A binder for this site on the hydrogenase maturation protease from Thermoplasmata faces a mixed surface, where helices expose aliphatic and aromatic side chains beside charged groups and polar loops. The chemical problem is to displace water from the former without stranding the latter. All structures here are predicted, and each effect on binding is a judgement computed from the modelled interface, not a measurement.

The target sequence is: MTPALPVPPMRWARRRWWRTFTGRERCTRGWKKMSSVIVGVGNPLLGDDAVGLAVVQRLKGRVNAEVKQAIAGGLELAEMIVGYDFALIVDAFHGEGVQEIDVDRYQETVANHDISFPAAYTMLSRYVRMPRVRVLGIGVDHMDISEELSEKVRIFIPVAVKKAKTILEEENGHII

The starting design, a helical minibinder of 68 residues, is: SLEERLKKEIKALLKEINKLIKELRKVDPKAADLANKPKESVKKQNLEIQVVEFKILVKFLKAMIAAN

The predicted pose of the binder on its target:
């Protein structure tokens, strides 16, 4: 465990200014205890792409973390996690089962000046304090237009819920 | 049509984004480079997602320029 390094005064001033511009304020819970957020990412109209949304919905009110949902995983996601101490991202990926993904390998690509999550995170960190991030991936094969999750993916939901709770408990228990 | 409206909005947003990136590059070239970084391939719904992401990018670029 490594204690947090002091934020340079200029970055502190820019973070407060950023809060004024964005309408976001530092969470008061951060003064007493580590604040955590869990974000499910996906499009509810693209079948198995919505699995992250389903997982975090099942955690709402059941974890010591704010629960959020995002359609896009780049700038929107990076902005949603500003001001927290820890963020857990839950998203579909092209792989097998439920596994933790290296943040540096977690990227979204959209044409025409879209920013990947790692790039957005790095850009924002020049101006505001960003949380530690872990990514939980849920394997999917196809993202056909559908409002329903496949049976294959539905089987992973309980596994992902349990793993997400474990991760959140680890992070909430480690840092003061 | 909805598609034509989204494409028109995207075109306008890209024009504004390119202008703001040029302005940001004068004061924070690292952030400007990150705004144009190549991306990895992940399948997502394109037009509506692009509008959301581009509006957020405009907001960030303006805030970063003003901070410098």
């Amino acid at each position: 465990m490594t204690p947090a390094l002091p934020v340079p005064p200029m970055r502190w001033a820019r973070r407060r200014w950023w809060r004024t511009f964005t309408g976001r304020e530092r969470c008061t819970r951060g003064w007493k205890k580590m604040s955590s957020v869990i974000v499910g990412v996906g499009n509810p109209l693209l079948g198995d792409d919505a699995v992250g949304l389903a997982v975090v919905q099942r955690l709402k009110g059941r974890v010591n973390a704010e629960v959020k949902q995002a359609i896009a995983g780049g700038l929107e996601l990076a902005e949603m996690i500003v001001g927290y101490d820890f963020a857990l991202i839950v998203d579909a990926f092209h792989g097998e089962g439920v596994q933790e993904i290296d943040v540096d390998r977690y990227q979204e690509t959209v044409a025409n000046h879209d920013i990947s999550f790692p790039a957005a995170y790095t850009m924002l960190s020049r101006y505001v304090r960003m949380p530690r991030v872990r990514v939980l991936g849920i394997g999917v094969d196809h993202m056909d237009i559908s409002e329903e999750l496949s049976e294959k993916v539905r089987i992973f939901i309980p596994v992902a819920v349990k793993k997400a709770k474990t991760i959140l408990e680890e992070e909430n228990g480690h840092i003061i | 049509s909805l598609e034509e409206r989204l494409k028109k909005e995207i075109k306008a947003l890209l024009k504004e984004i390119n202008k703001l990136i040029k302005e940001l590059r004068k004061v924070d070239p690292k952030a400007a480079d990150l705004a144009n970084k190549p991306k990895e391939s992940v399948k997502k719904q394109n037009l509506e997602i692009q509008v959301v992401e581009f509006k957020i990018l405009v907001k960030f670029l303006k805030a970063m320029i003003a901070a410098n």

Initially, the binder's third helix lies against target W17, L75, E76, E79, M123 and Y127, among others, while L34 in its second helix meets target A119, T122 and M123. Each step applies swaps to the binder that is the running best, beginning with this one.

The first step makes E53H and L57R in the third helix. E53 grazes target A72, L75 and D114, and L57 rests on target L75. The predicted verdict is destabilizing for binding, and the starting design stays. The variant cannot be placed reliably, so the cause is uncertain, though a charge beside target L75 is plausibly unwelcome.

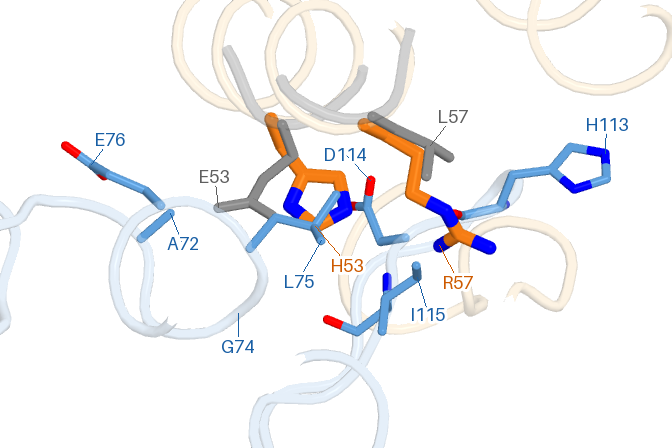
E53H and L57R overlaid on the earlier pose near target A72, L75 and D114, with old side chains gray, new ones orange and target residues blue. Each close-up shows one of several predicted models, with close polar atoms joined by dashes; the text follows the consensus of the predictions, so the two can differ.

Next come A31I in the second helix and M64L in the third. A31 lightly touches target M123 and R126, while M64 lies against target M123 and Y127. This variant is predicted to bind far worse and is dropped. No dependable pose emerges. Isoleucine may crowd a space suited to alanine, but the swaps are not separated.

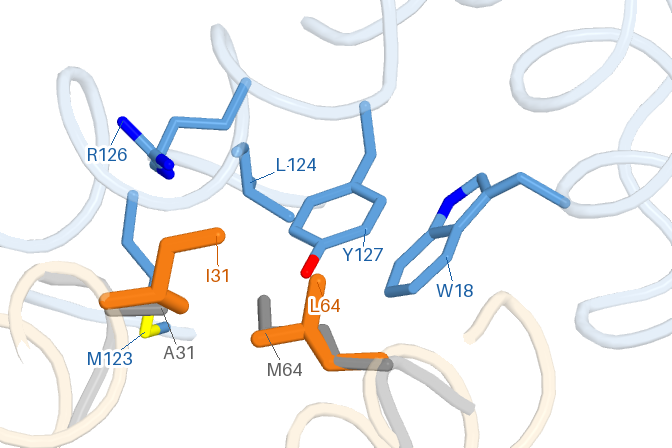
A31I and M64L overlaid on the earlier pose near target M123, R126 and Y127.

P38I changes a second-helix proline with no stable target contact, and Q45R a loop glutamine that brushes target L46. With these swaps, affinity is expected to increase greatly, and the variant becomes the running best. In a shifted pose, I38 nestles among target L75, S116, A119, A120 and M123. R45 forms a salt bridge with target D114 and a hydrogen bond to the backbone of target A72. Filling a largely nonpolar hollow, removing a helical proline and adding polar contacts may all help, apparently outweighing the new proximity of binder K30 to the like-charged target R126.

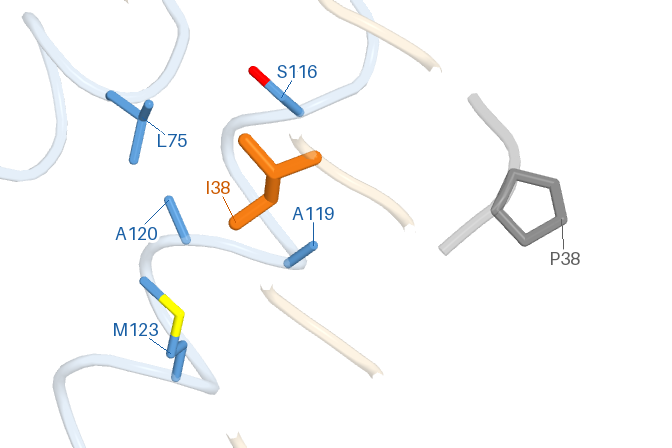
P38I among target L75, S116, A119, A120 and M123, with the old binder overlaid on the new pose.

At the binder's C-terminus, A67S and N68H replace residues that meet target Y127, through packing and a hydrogen bond respectively. The computed verdict is neutral for binding, and neither is kept. Both new residues still engage that tyrosine, and binder A63 gains contact with target F21. The terminus seems to tolerate some variation.

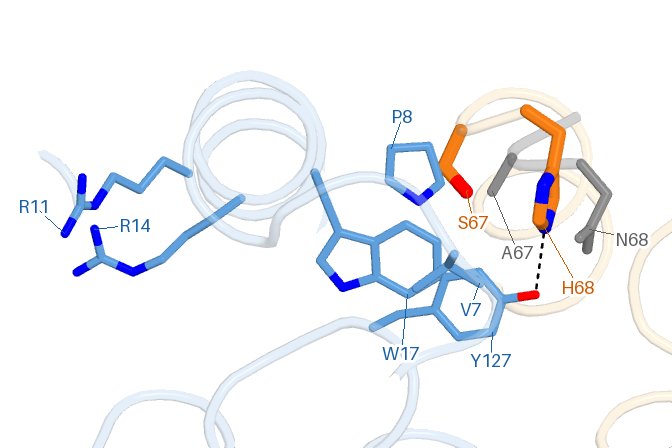
A67S and N68H near target R14, W17 and Y127.

The following step pairs L24F, at a first-helix leucine that just reaches target Y127, with V52Q, at a third-helix valine lacking a steady partner. The variant is predicted to bind better, and both swaps enter the running best. F24 now leans on target Y127, and Q52 hydrogen-bonds to target E76, while target W17 trades contact with binder A63 for binder F60. Either aromatic packing or an amide donor facing the carboxylate could account for the gain.

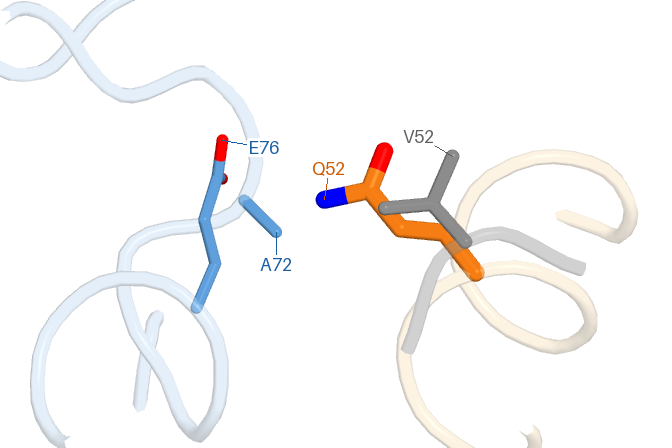
V52Q beside target A72 and E76.

I38P and R45Q restore two starting residues. In the running best, I38 occupies the hollow between target L75 and M123, and R45 now bonds to the backbone of target N112 and H113. After these swaps, affinity is expected to fall sharply, so I38 and R45 stay. The binder sits differently, with P38 against target Y127 and Q45 disengaged, which suggests that the replaced pair helps set its orientation.

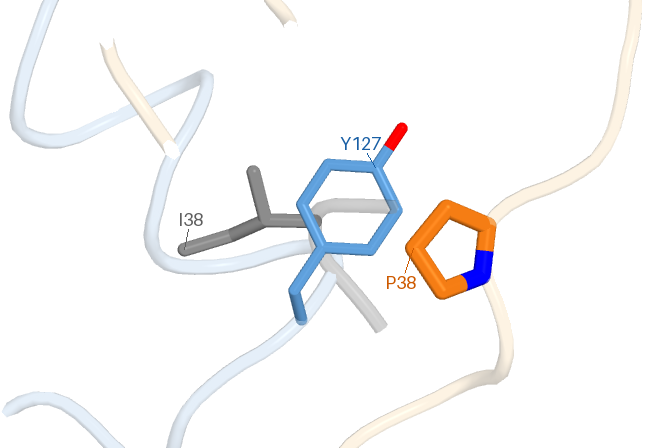
I38P and target Y127, with the old binder overlaid on the new pose.

I38F alters the same hollow-filling isoleucine, while S41N replaces a second-helix serine that skims target I115 and S116. The change is computed to destabilize binding and is set aside. F38 reaches target G74, L75, S116 and A120 but not A119 or M123, and N41 remains peripheral. Binder F60 also loses target W17 and M123. The larger, flat ring may fit less well than branched isoleucine and disturb the neighbouring packing.

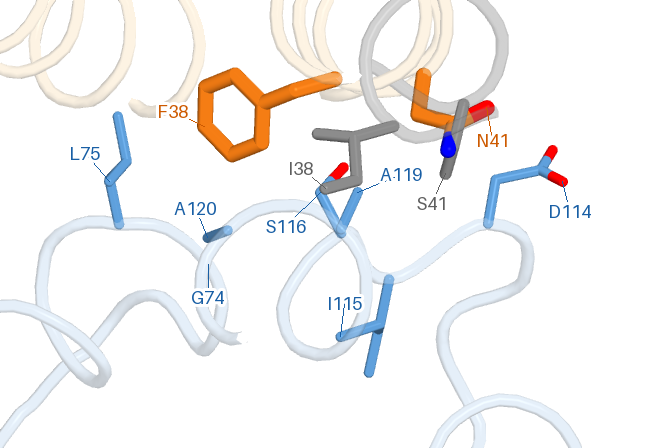
I38F and S41N near target G74, L75, I115, S116 and A120.

E53Q and K62Y both lie in the third helix. E53 now contacts target A72 and L75 and bonds to the backbone of target L75 and E76, close to the latter's negative charge; K62 has no lasting contact. The variant is predicted to bind about equally and is not adopted. Q53 bonds to the backbone of target G73 and L75, Y62 finds no partner, and binder L57 and K59 lose packing. Any relief of charge repulsion may be offset by those losses.

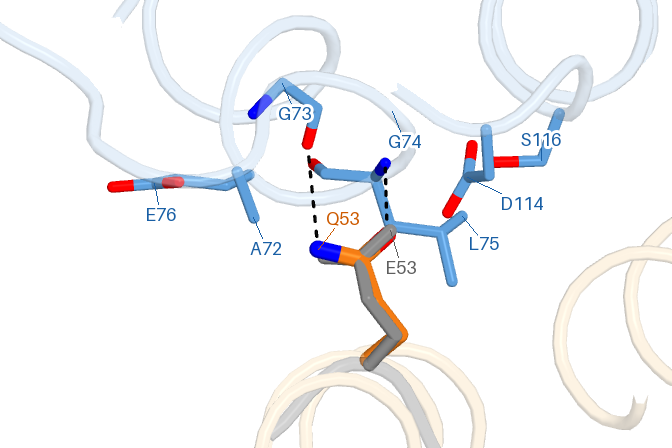
E53Q beside target G73, L75 and E76.

R45E reverses the charge facing target N112 and H113, and M64Q replaces the methionine lying on target M123 and Y127. Here affinity is expected to decrease greatly, and the running best stands. The pose moves: E45 has no steady contact, Q64 meets target W17, and the polar links from binder Q52 and K59 to target E76 and E79 disappear. Repulsion from target D114 and the loss of nonpolar cover over target M123 are both plausible causes.

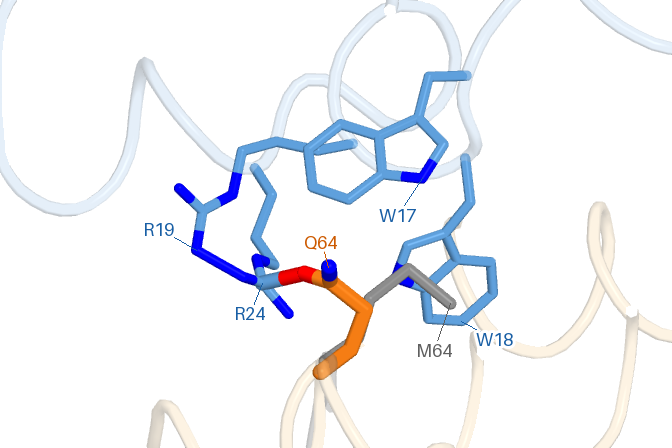
M64Q near target W17 and W18, with the old binder overlaid on the new pose.

R45Q revisits the arginine bonded to the target loop, together with Q52K at the glutamine bonded to target E76. The predicted effect on binding is neutral, and the running best is unchanged. Q45 only brushes target N112 and D114, whereas K52 forms a salt bridge with target E76. Either the arginine is dispensable or the new bridge compensates. This hints that position 38 matters more in the earlier I38P and R45Q pair.

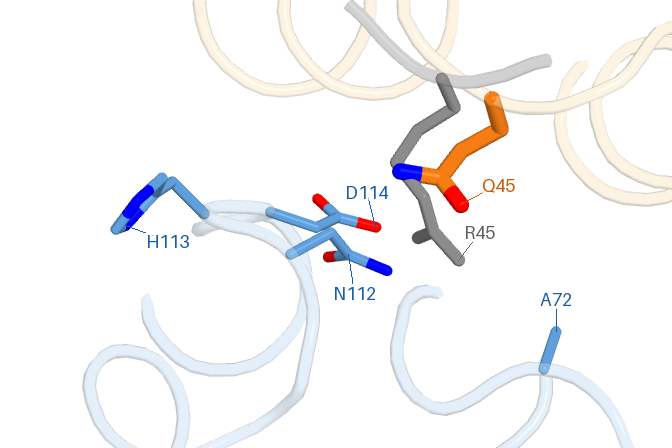
R45Q beside target N112, H113 and D114.

S41I and L57N exchange a serine at the edge of target I115 and S116 and a leucine resting on target L75. The variant is predicted to bind far worse and is discarded. Without a trustworthy pose, contacts cannot explain the loss. Asparagine would probably cover target L75 poorly and is a weak helix former, although added bulk at position 41 may also matter.

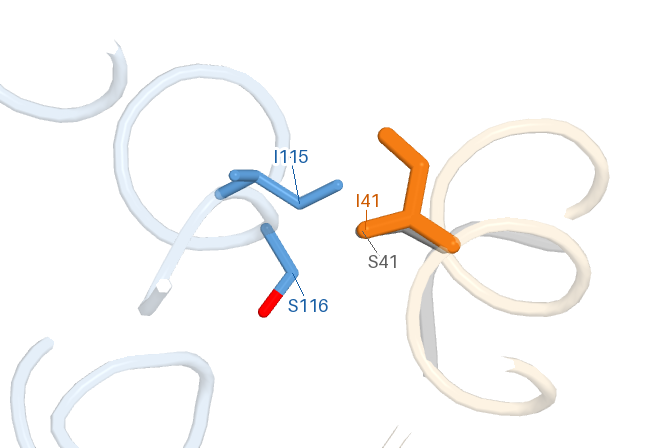
S41I overlaid on the earlier pose near target I115 and S116.

F60R and A63V follow in the third helix. F60 spans target W17, L75, E79, M123 and L124, and A63 touches target W18. With this pair, computed affinity drops steeply, and neither swap is retained. The binder's placement becomes uncertain. Burying arginine among mostly nonpolar groups is likely to be costly even with target E79 nearby, though valine's share is unknown.

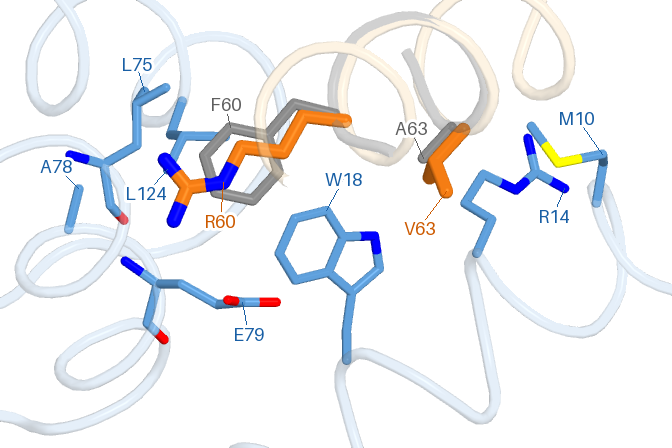
F60R and A63V overlaid on the earlier pose near target W18, L75, E79 and L124.

E53D shortens the side chain bonded to the backbone of target L75 and E76, while F60E puts an acid in place of the ring between target L75 and L124. The predicted verdict is strongly destabilizing for binding, and the pair is rejected. No reliable arrangement is found. Aspartate may fall short of the backbone, and glutamate would bring a partly buried negative charge close to target E79.

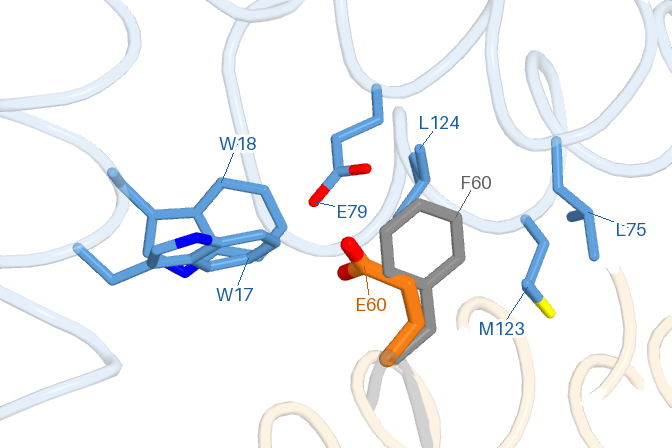
F60E overlaid on the earlier pose near target L75, E79, M123 and L124.

I49L, at a third-helix residue that now grazes target A72, accompanies another F60R swap of the broadly packed phenylalanine. This variant is expected to bind far worse and is also left behind. It has no dependable pose either. Although position 60 is never changed alone, large losses with different accompanying swaps suggest that a charged residue cannot stand in for its ring.

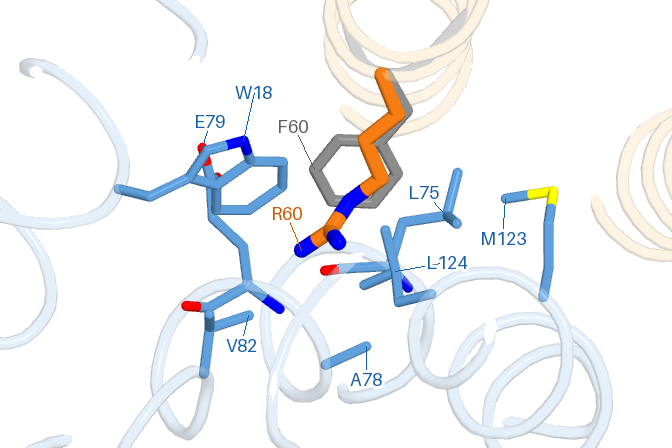
F60R overlaid on the earlier pose near target L75, E79, M123 and L124.

I56W and L57S alter neighbours that both rest on target L75, with I56 also meeting target E76. With these swaps, affinity is predicted to decrease, and the running best holds. W56 keeps its partners and extends to target E79, but S57 scarcely reaches target L75, and binder I38, E53 and K59 lose some packing. Reduced cover of target L75 is a likely cause, consistent with the other polar replacements at position 57; tryptophan's bulk may contribute.

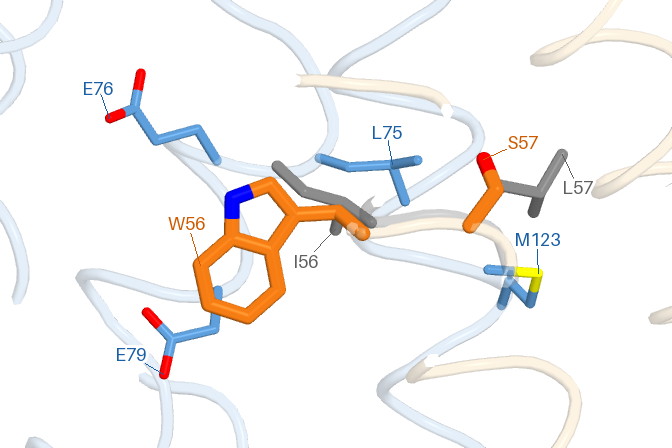
I56W and L57S beside target L75, E76 and E79.

F24L and M64L put leucine at two positions that contact target Y127, with M64 also lying on target M123. The computed verdict is neutral for binding, so F24 and M64 remain. L24 makes only glancing contact with the tyrosine, while L64 preserves both of methionine's partners. This points tentatively to V52Q as the useful companion of L24F, and to A31I as the harmful companion of M64L, though the surrounding sequence differs.

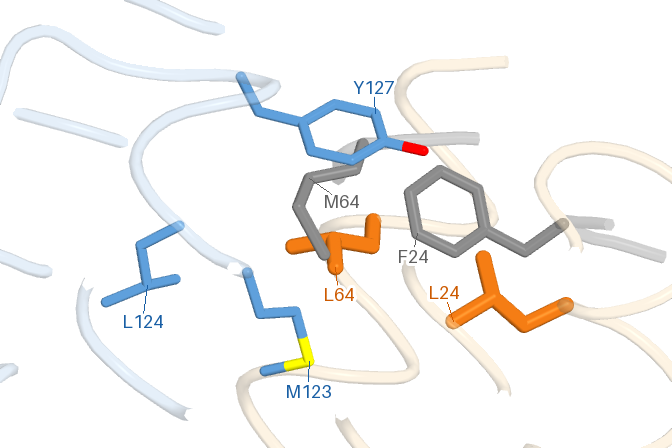
F24L and M64L near target M123, L124 and Y127.

I38N replaces the isoleucine seated among target L75, S116, A119, A120 and M123. It comes with K59A, at a third-helix lysine that lies against target W17 and pairs with target E79. The variant is predicted to bind far worse and is not carried forward. Its pose is unresolved, so an amide in the nonpolar hollow and the missing salt bridge both remain possible explanations.

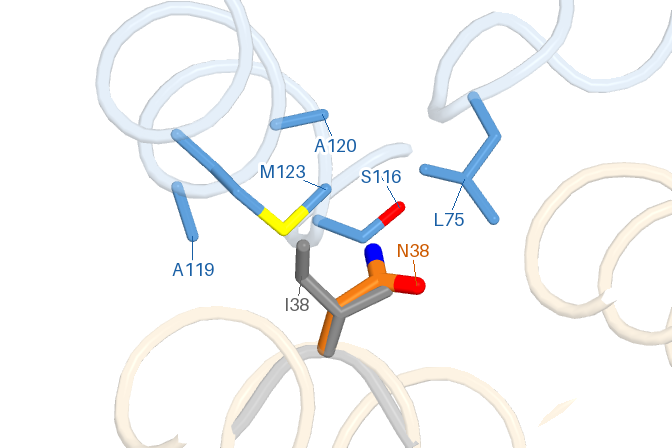
I38N overlaid on the earlier pose near target L75, A119, A120 and M123.

The overall best design carries L24F, P38I, Q45R and V52Q. It is predicted to bind far better than the start, with a confidently modelled interface.

Its sequence is: SLEERLKKEIKALLKEINKLIKEFRKVDPKAADLANKIKESVKKRNLEIQVQEFKILVKFLKAMIAAN

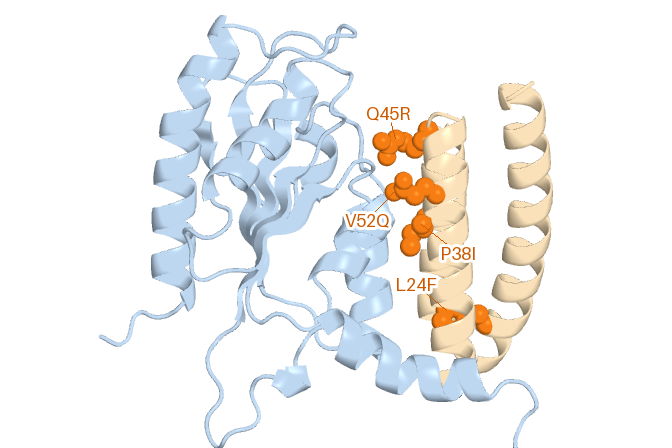
The whole final complex, with the target pale blue, the binder pale orange and side chains that differ from the start as orange spheres.

The predictions favor a binder that covers the nonpolar surface around target L75 and M123 with well-fitted hydrophobic side chains: branched isoleucine at binder position 38, phenylalanine at 60 and leucine at 57. Binder L34 and I56 extend this cover, and either methionine or leucine appears to serve at 64. Because swaps always come in pairs, these individual assignments are inferences.

Around that core, the favored designs offer target E76 a donor, glutamine or lysine, from position 52, and reach the nearby target backbone with glutamate or glutamine at 53. The best design also directs R45 toward the target loop at N112 to D114 and K59 toward target E79, while binder positions 24, 62, 67 and 68 seem more permissive. The predictions argue against charge at 60, polar residues at 57, and proline, asparagine or a bulky ring at 38, and less certainly against an acid at 45, an amide at 64 or extra bulk at 31.